# Substitutions in a nanobody designed against a HicB family antitoxin

The target was a type II toxin-antitoxin system HicB family antitoxin from Acidobacteriota.

Target sequence: MKNHVFNIVVEEDEHEDGRPAFRAYCPALESMGAATWGDTREEAIKHIGEVLHIIVDELSEEGKEIPPDALISSTRSSAVSVSV

Starting nanobody, numbered sequentially along the chain: QVQLVESGGGLVQAGGSLRLACIASGRFAYRHAVAWFRQAPGKEREFVAAISASGDTTYYGESVKGRFTISRDNAKNTVYLQMNRLKPEDTAVYFCAATRILYRSSLSERHLAFWGQGTQVTVSS

A model of the two together, with the target as the first chain:
Amino acid sequence: MKNHVFNIVVEEDEHEDGRPAFRAYCPALESMGAATWGDTREEAIKHIGEVLHIIVDELSEEGKEIPPDALISSTRSSAVSVSV
Amino acid sequence: QVQLVESGGGLVQAGGSLRLACIASGRFAYRHAVAWFRQAPGKEREFVAAISASGDTTYYGESVKGRFTISRDNAKNTVYLQMNRLKPEDTAVYFCAATRILYRSSLSERHLAFWGQGTQVTVSS
């Protein structure tokens, strides 16, 4: 089992009714749909982790590697770990 | 990547019915949840309906509950929106959009990763 630590962004957002929400996304994988949301910061982080797990599985099915810029190489980004 | 194309829009009389299709292409398109949004002139996009990748879970906006039905045929990579008892207020450009996982409560346009170009629905009185 390998752990990958992803570069993610979590930002404040709003539901349609104005209630607070959080958007979470992985910029390097946005074209594959690495964006989601949650009602709390913790929930958004959990959700983007679940989405990234799907994306990693798809990359593996195609014999492709995770783009290096999707993985943590800086201490200034939020992170989420995904086991494969 | 997923690419989405809407079809089935047109002009219909009030009380009538119309069925929109959202045809998806791209590897793994069938693994995405799909939502319909609509935008009337001068208004913001409004959530209409959503369906999970499996088709087991559906959500509807309050203004369309009981009149619209969302469904999907994954063999055709197509999601349908059956619109019954149409009203002039339903006049809008209808967009389909996709995301990886459909979480229950956060169905705004900001939460969808892929968008179609839209199809016009006009309901005359």
């Amino acid at each position: 089992m390998k752990n990958h630590v992803f570069n993610i962004v979590v930002e404040e957002d709003e539901h349609e009714d104005g209630r607070p929400a959080f958007r979470a996304y992985c910029p390097a994988l946005e074209s594959m749909g690495a964006a989601t949301w949650g009602d709390t910061r913790e929930e958004a982080i959990k959700h983007i982790g679940e989405v990234l797990h799907i994306i990693v599985d798809e990359l593996s099915e195609e014999g492709k590697e995770i783009p290096p810029d999707a993985l943590i190489s800086s201490t200034r980004s939020s992170a989420v770990s995904v086991s494969v | 990547q997923v690419q989405l194309v809407e079809s089935g829009g047109g002009l219909v009389q009030a009380g009538g019915s119309l069925r929109l299709a959202c045809i998806a292409s791209g590897r793994f398109a069938y693994r995405h949840a799909v939502a319909w949004f609509r935008q009337a002139p001068g208004k913001e996009r409004e959530f209409v309906a959503a369906i999970s990748a499996s088709g087991d879970t559906t959500y509807y906006g309050e203004s369309v509950k009981g009149r619209f039905t969302i469904s999907r045929d994954n063999a055709k990579n197509t999601v349908y929106l059956q619109m019954n008892r149409l009203k002039p207020e339903d006049t809008a450009v209808y967009f389909c959009a996709a995301t990886r996982i459909l979480y229950r409560s956060s169905l705004s346009e900001r939460h969808l990763a892929f968008w179609g170009q839209g199809t016009q629905v006009t309901v005359s009185s």

All structures and binding changes were predicted computationally rather than measured.

## Mutant 1

Y103→S with H111→L, both in CDR3, rendered the binder less sticky in the prediction than the starting template, which was retained. Y103 had lain against target W37 and H47 and hydrogen-bonded to E50; the short serine scarcely reached the target. L111 contacted target T36 and W37 but lacked the histidine's hydrogen bond to D13. Either loss could have contributed.

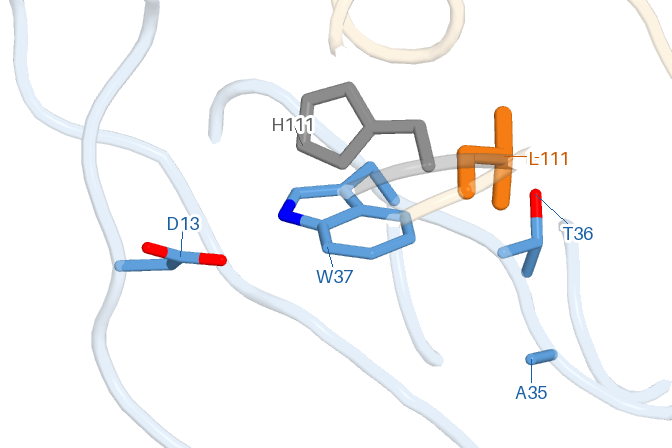
H111→L near target D13, T36 and W37, with the old side chain gray, the new one orange and target residues blue. Only one of the repeated predictions is pictured each time, with dashes for its possible hydrogen bonds; the text counts only contacts that most of the models share.

## Mutant 2

T99→I with A113→L, in CDR3, was predicted to bind more tightly and became the template. A113 had only grazed target G33, whereas leucine rested on G33 and A35, small residues that plausibly left room for it. I99 made no steady target contact, so the new packing was the more visible explanation, although neither substitution was tested alone.

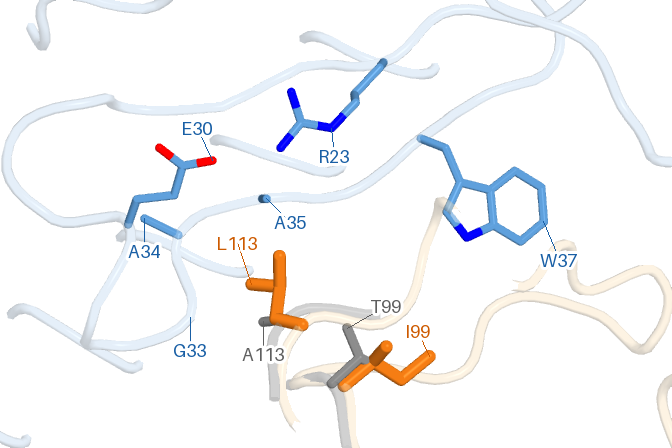
A113→L and T99→I with target G33, A35 and W37.

## Mutant 3

For R100→L in CDR3, modelled binding deteriorated sharply, and the template stood. The arginine had formed a salt bridge with target E58 and a hydrogen bond to the M32 backbone. Leucine kept the contacts with target G33 and V51 and added I55, but in this background the extra nonpolar packing apparently did not repay the lost polar bonds.

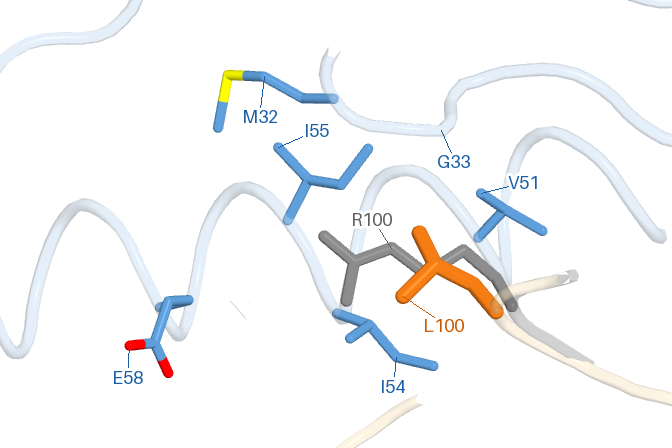
R100→L with target M32, V51, I55 and E58.

## Mutant 4

With Y30→H in CDR1 and H111→F in CDR3, predicted binding was up, and both were carried forward. Binder position 30 had no steady target contact before or after. F111 gave up the hydrogen bond to target D13 but stayed against W37, which binder Y103 also regained. An aromatic ring may suit this tryptophan, and the D13 bond from position 111 appeared dispensable.

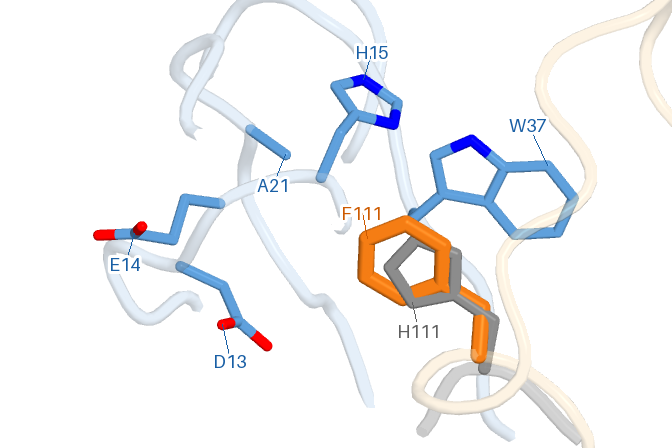
H111→F with target D13, H15 and W37.

## Mutant 5

Under E109→P in CDR3, the computed interface became stronger, giving a new template. The glutamate had sat near target E16, a like charge. Proline packed against E16 instead, probably relieving repulsion and perhaps stiffening the loop. Binder R110 also reached target E16 and L113 reached W37, although R104 lost its salt bridge with D39 and Y103 left W37.

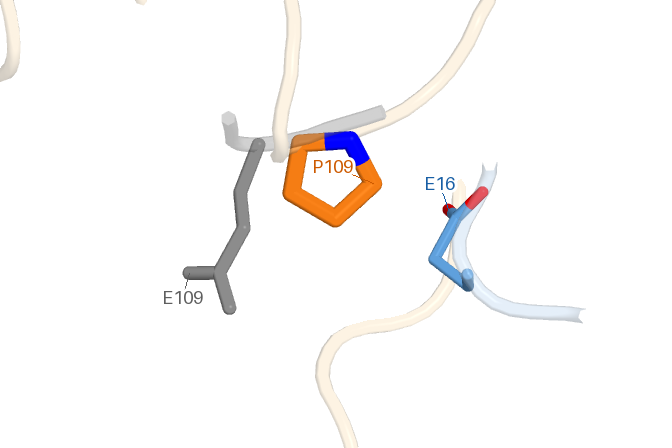
E109→P beside target E16.

## Mutant 6

H32→F in CDR1, with R100→L and S106→L in CDR3, rendered the binder stickier in the model, and all three were kept. Neither binder H32 nor S106 had held a steady contact in the template; F32 now met target G33, and L106 met W37. L100 again traded polar bonds for packing on target I55. Because R100→L alone had been costly, the surrounding nonpolar additions may have offset or accommodated it.

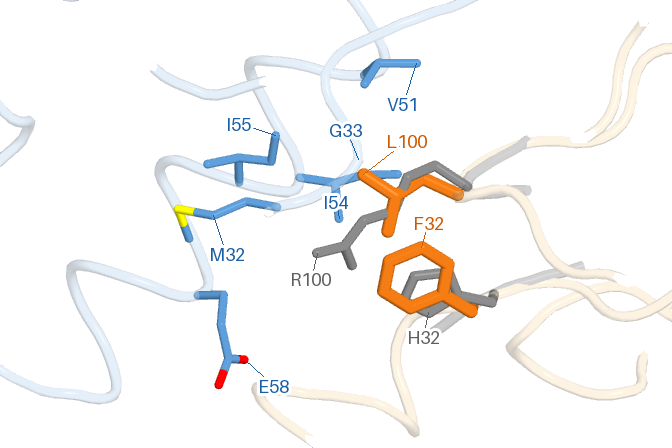
R100→L and H32→F with target M32, G33, I55 and E58.

## Mutant 7

I99→T, R110→S and L112→F, all in CDR3, were predicted to bind far more loosely and were dropped. R110 had formed a salt bridge with target D13, hydrogen-bonded to the E14 backbone and lain along E14, H15 and E16. Serine kept almost none of this, the likeliest cause. T99 also lost the contact that I99 had by then made with target W37, while position 112 remained marginal.

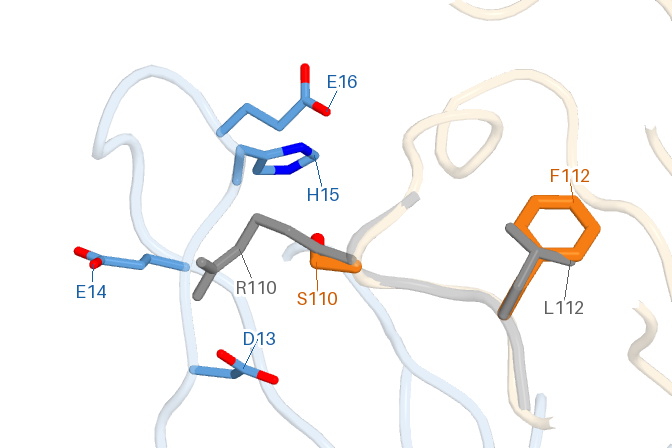
R110→S and L112→F with target D13, E14, H15 and E16.

## Mutant 8

For R31→W in CDR1, with I99→W and R110→Y in CDR3, predicted binding deteriorated greatly, leaving the template in place. The mutant could not be docked reliably, so its contacts were unknown. It lacked the arginines that had paired with target E58 and E61 (binder R31) and D13 (binder R110), and the added bulk may also have been hard to fit.

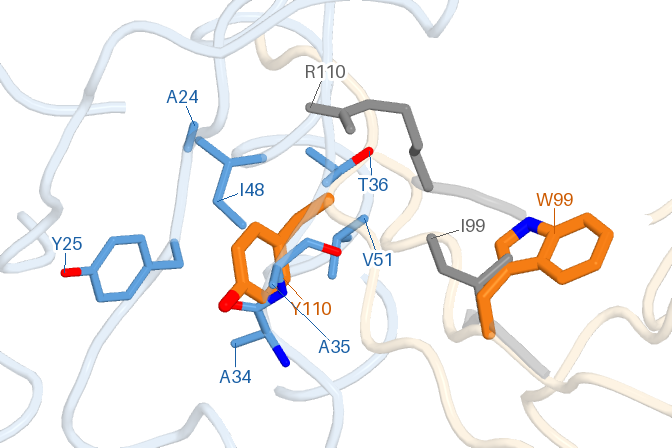
R110→Y and I99→W, laid onto the template's pose, with target Y25, A35, T36 and V51.

## Mutant 9

With F28→M in CDR1 and F111→L and L113→F in CDR3, computed binding was far down, and none was kept. M28 preserved contacts with target M32 and E58 and added I55. However, L111 lost target H15, and F113 exchanged G33 and W37 for R23 while keeping A35. Poorer packing around the target's strands was a plausible cause.

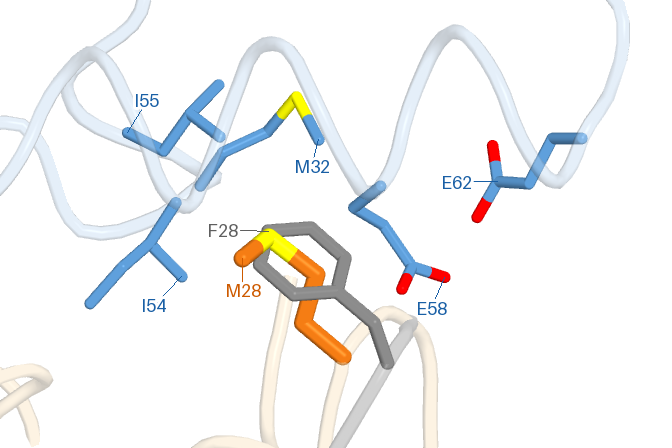
F28→M with target M32, I55 and E58.

## Mutant 10

Under I99→M, L100→F and P109→R in CDR3, the predicted interface became much weaker, and the template was unchanged. M99 lost target W37. R109 found no steady partner, despite the acidic target E16 that proline had grazed. F100 added target I54 to the leucine's contacts, so more contact at one position did not ensure a better design.

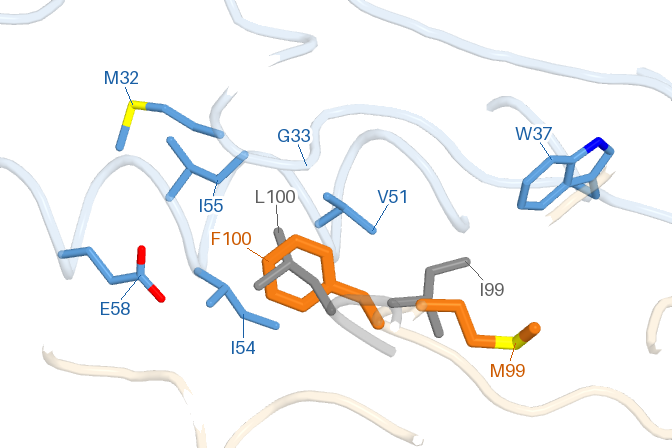
L100→F and I99→M with target W37, V51, I54 and I55.

## Mutant 11

R110→M alone rendered the binder far less sticky in the prediction and was discarded. No trustworthy binding pose emerged. Methionine is long and flexible but cannot reproduce the arginine's salt bridge to target D13 or its side-chain hydrogen bonding, suggesting that this acidic patch needed more than a nonpolar chain.

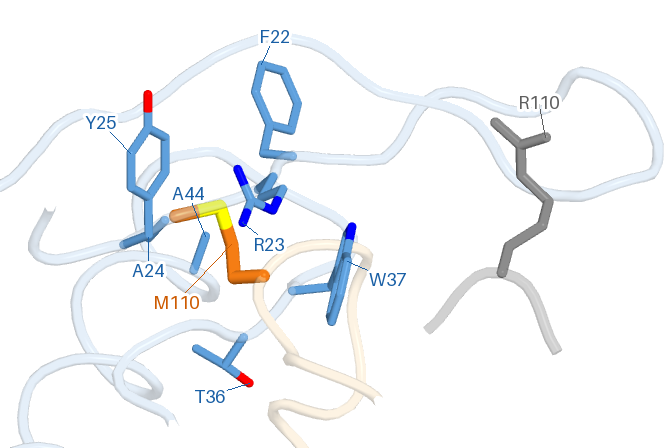
R110→M, laid onto the template's pose, with target R23, Y25, T36 and W37.

## Mutant 12

Y103→F with R110→F, in CDR3, was expected to bind much more loosely and was not adopted. F103 lay against target H47 and E50 but, lacking the hydroxyl, lost the hydrogen bond to E50. F110 still contacted target H15 and E16 without the bonds to D13 and E14. Ring packing apparently could not replace these polar interactions.

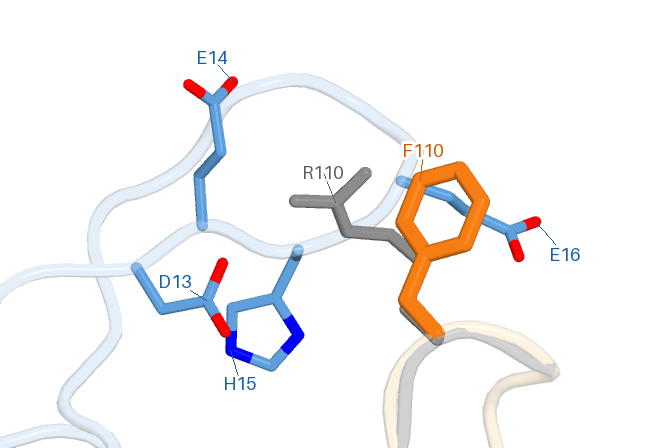
R110→F with target D13, E14, H15 and E16.

## Mutant 13

For R27→I in CDR1, modelled binding persisted essentially unchanged, and the template kept its arginine. Isoleucine retained the contact with target M32, and binder F28 gained L59. The salt bridge to target E62 disappeared, but so did the proximity to the like-charged K64, and these effects may have cancelled.

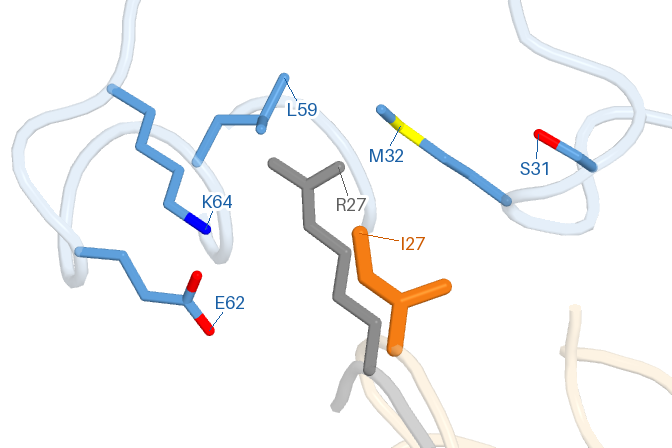
R27→I with target M32, L59, E62 and K64.

## Mutant 14

With F28→K in CDR1 and Y103→L and F111→L in CDR3, predicted binding was steeply down, and the template stood. The complex could not be modelled with confidence. The replaced rings had contacted target M32 and E58 (F28), H47 and E50 (Y103), and H15 and W37 (F111); their individual contributions could not be separated.

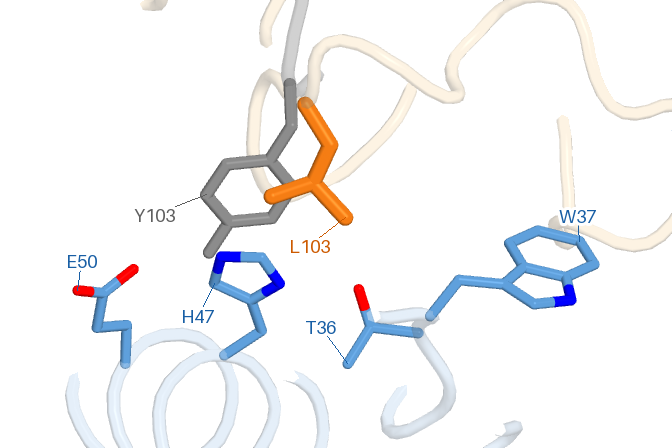
Y103→L with target W37, H47 and E50.

## Mutant 15

Under F28→M in CDR1, with S108→G and L112→F in CDR3, the computed interface became stronger, and this mutant became the template. M28 again added target I55, while binder Q1 gained target S31, R31 gained D57 and L100 gained I54. Positions 108 and 112 only brushed the target before and after, so contacts revealed little about their roles. F28→M and L112→F had each appeared in a much poorer mutant, where the accompanying substitutions were probably responsible.

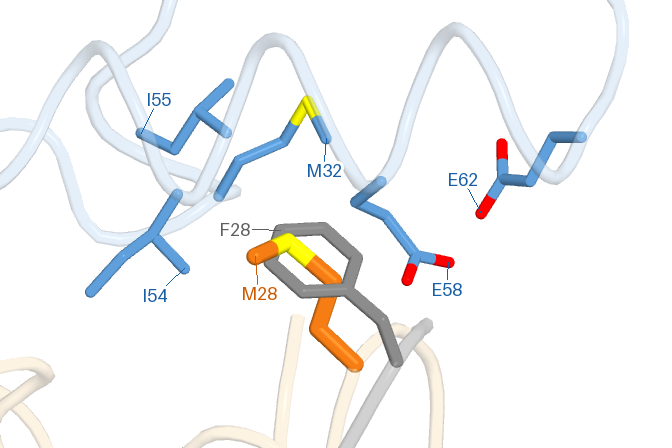
F28→M with target M32, I54, I55 and E58.

## Mutant 16

R27→W in CDR1, with L100→D and S105→D in CDR3, rendered the binder much less sticky in the model and was rejected. The pose shifted. W27 packed broadly on the target from M32 to E62, but D100 abandoned G33, I54 and I55 for T36, and D105 lost the serine's hydrogen bond to D39. Carboxylates probably suited neither the nonpolar patch nor the acidic D39.

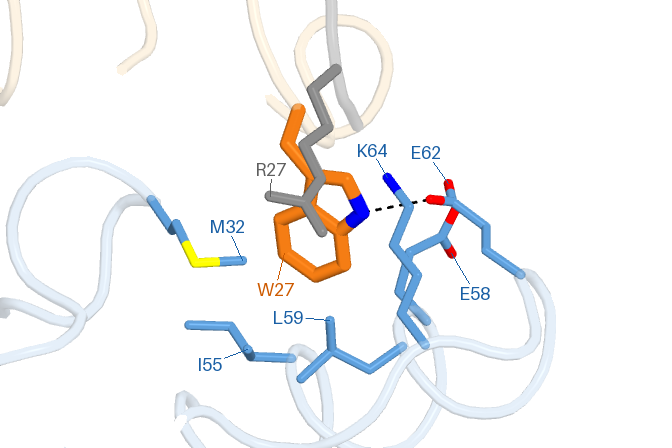
R27→W with target M32, I55, E58, L59 and E62.

## Mutant 17

Y103→F, R110→I and F114→Y, in CDR3, were predicted to bind far more loosely, and the template was retained. No dependable pose was obtained. The mutant lacked the groups that had bonded to target E50 and D13, and losing R110 was a likely cause. The effect of adding a hydroxyl to F114, which had rested on target G33, remained unresolved.

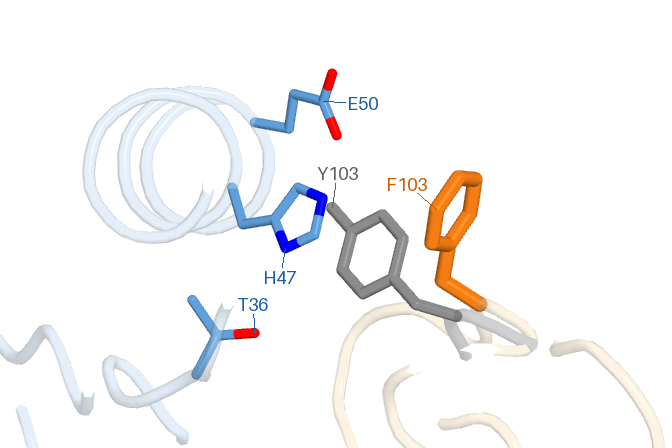
Y103→F, laid onto the template's pose, with target T36, H47 and E50.

## Final design

Mutant 15 was the best overall, with a confidently modelled interface and predicted binding far better than at the start. It carried F28→M, Y30→H, H32→F, T99→I, R100→L, S106→L, S108→G, E109→P, H111→F, L112→F and A113→L.

Final sequence: QVQLVESGGGLVQAGGSLRLACIASGRMAHRFAVAWFRQAPGKEREFVAAISASGDTTYYGESVKGRFTISRDNAKNTVYLQMNRLKPEDTAVYFCAAILILYRSLLGPRFFLFWGQGTQVTVSS

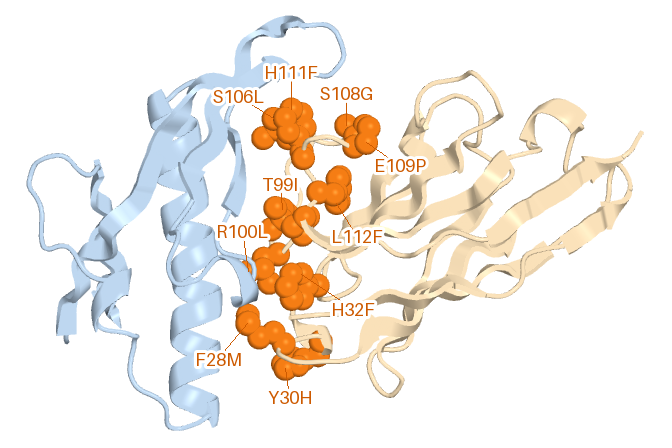
The final complex, with the target pale blue, the binder pale orange and side chains differing from the start as orange spheres.

## What the predictions favored

The clearest preference was for arginine at binder position 110, against target D13, E14 and E16; every mutant lacking it fared far worse. Beside it, neutral P109 was preferred to glutamate. Binder R31, paired with target E58 and E61, and Y103, bonded to E50, also appeared worth keeping, although neither was changed alone. R27 was replaceable by isoleucine.

Elsewhere, the predictions favored nonpolar side chains: binder L106, F111 and L113 around target W37; F32, L113 and F114 over G33; and M28, L100 and I101 along the helical face bearing V51, I54 and I55. Leucine at position 100 was favorable only in combination with other substitutions.

The predictions argued against acidic side chains near the target's carboxylates or its nonpolar patch, against replacing F111 with leucine, and against assuming that added packing would repay a lost salt bridge.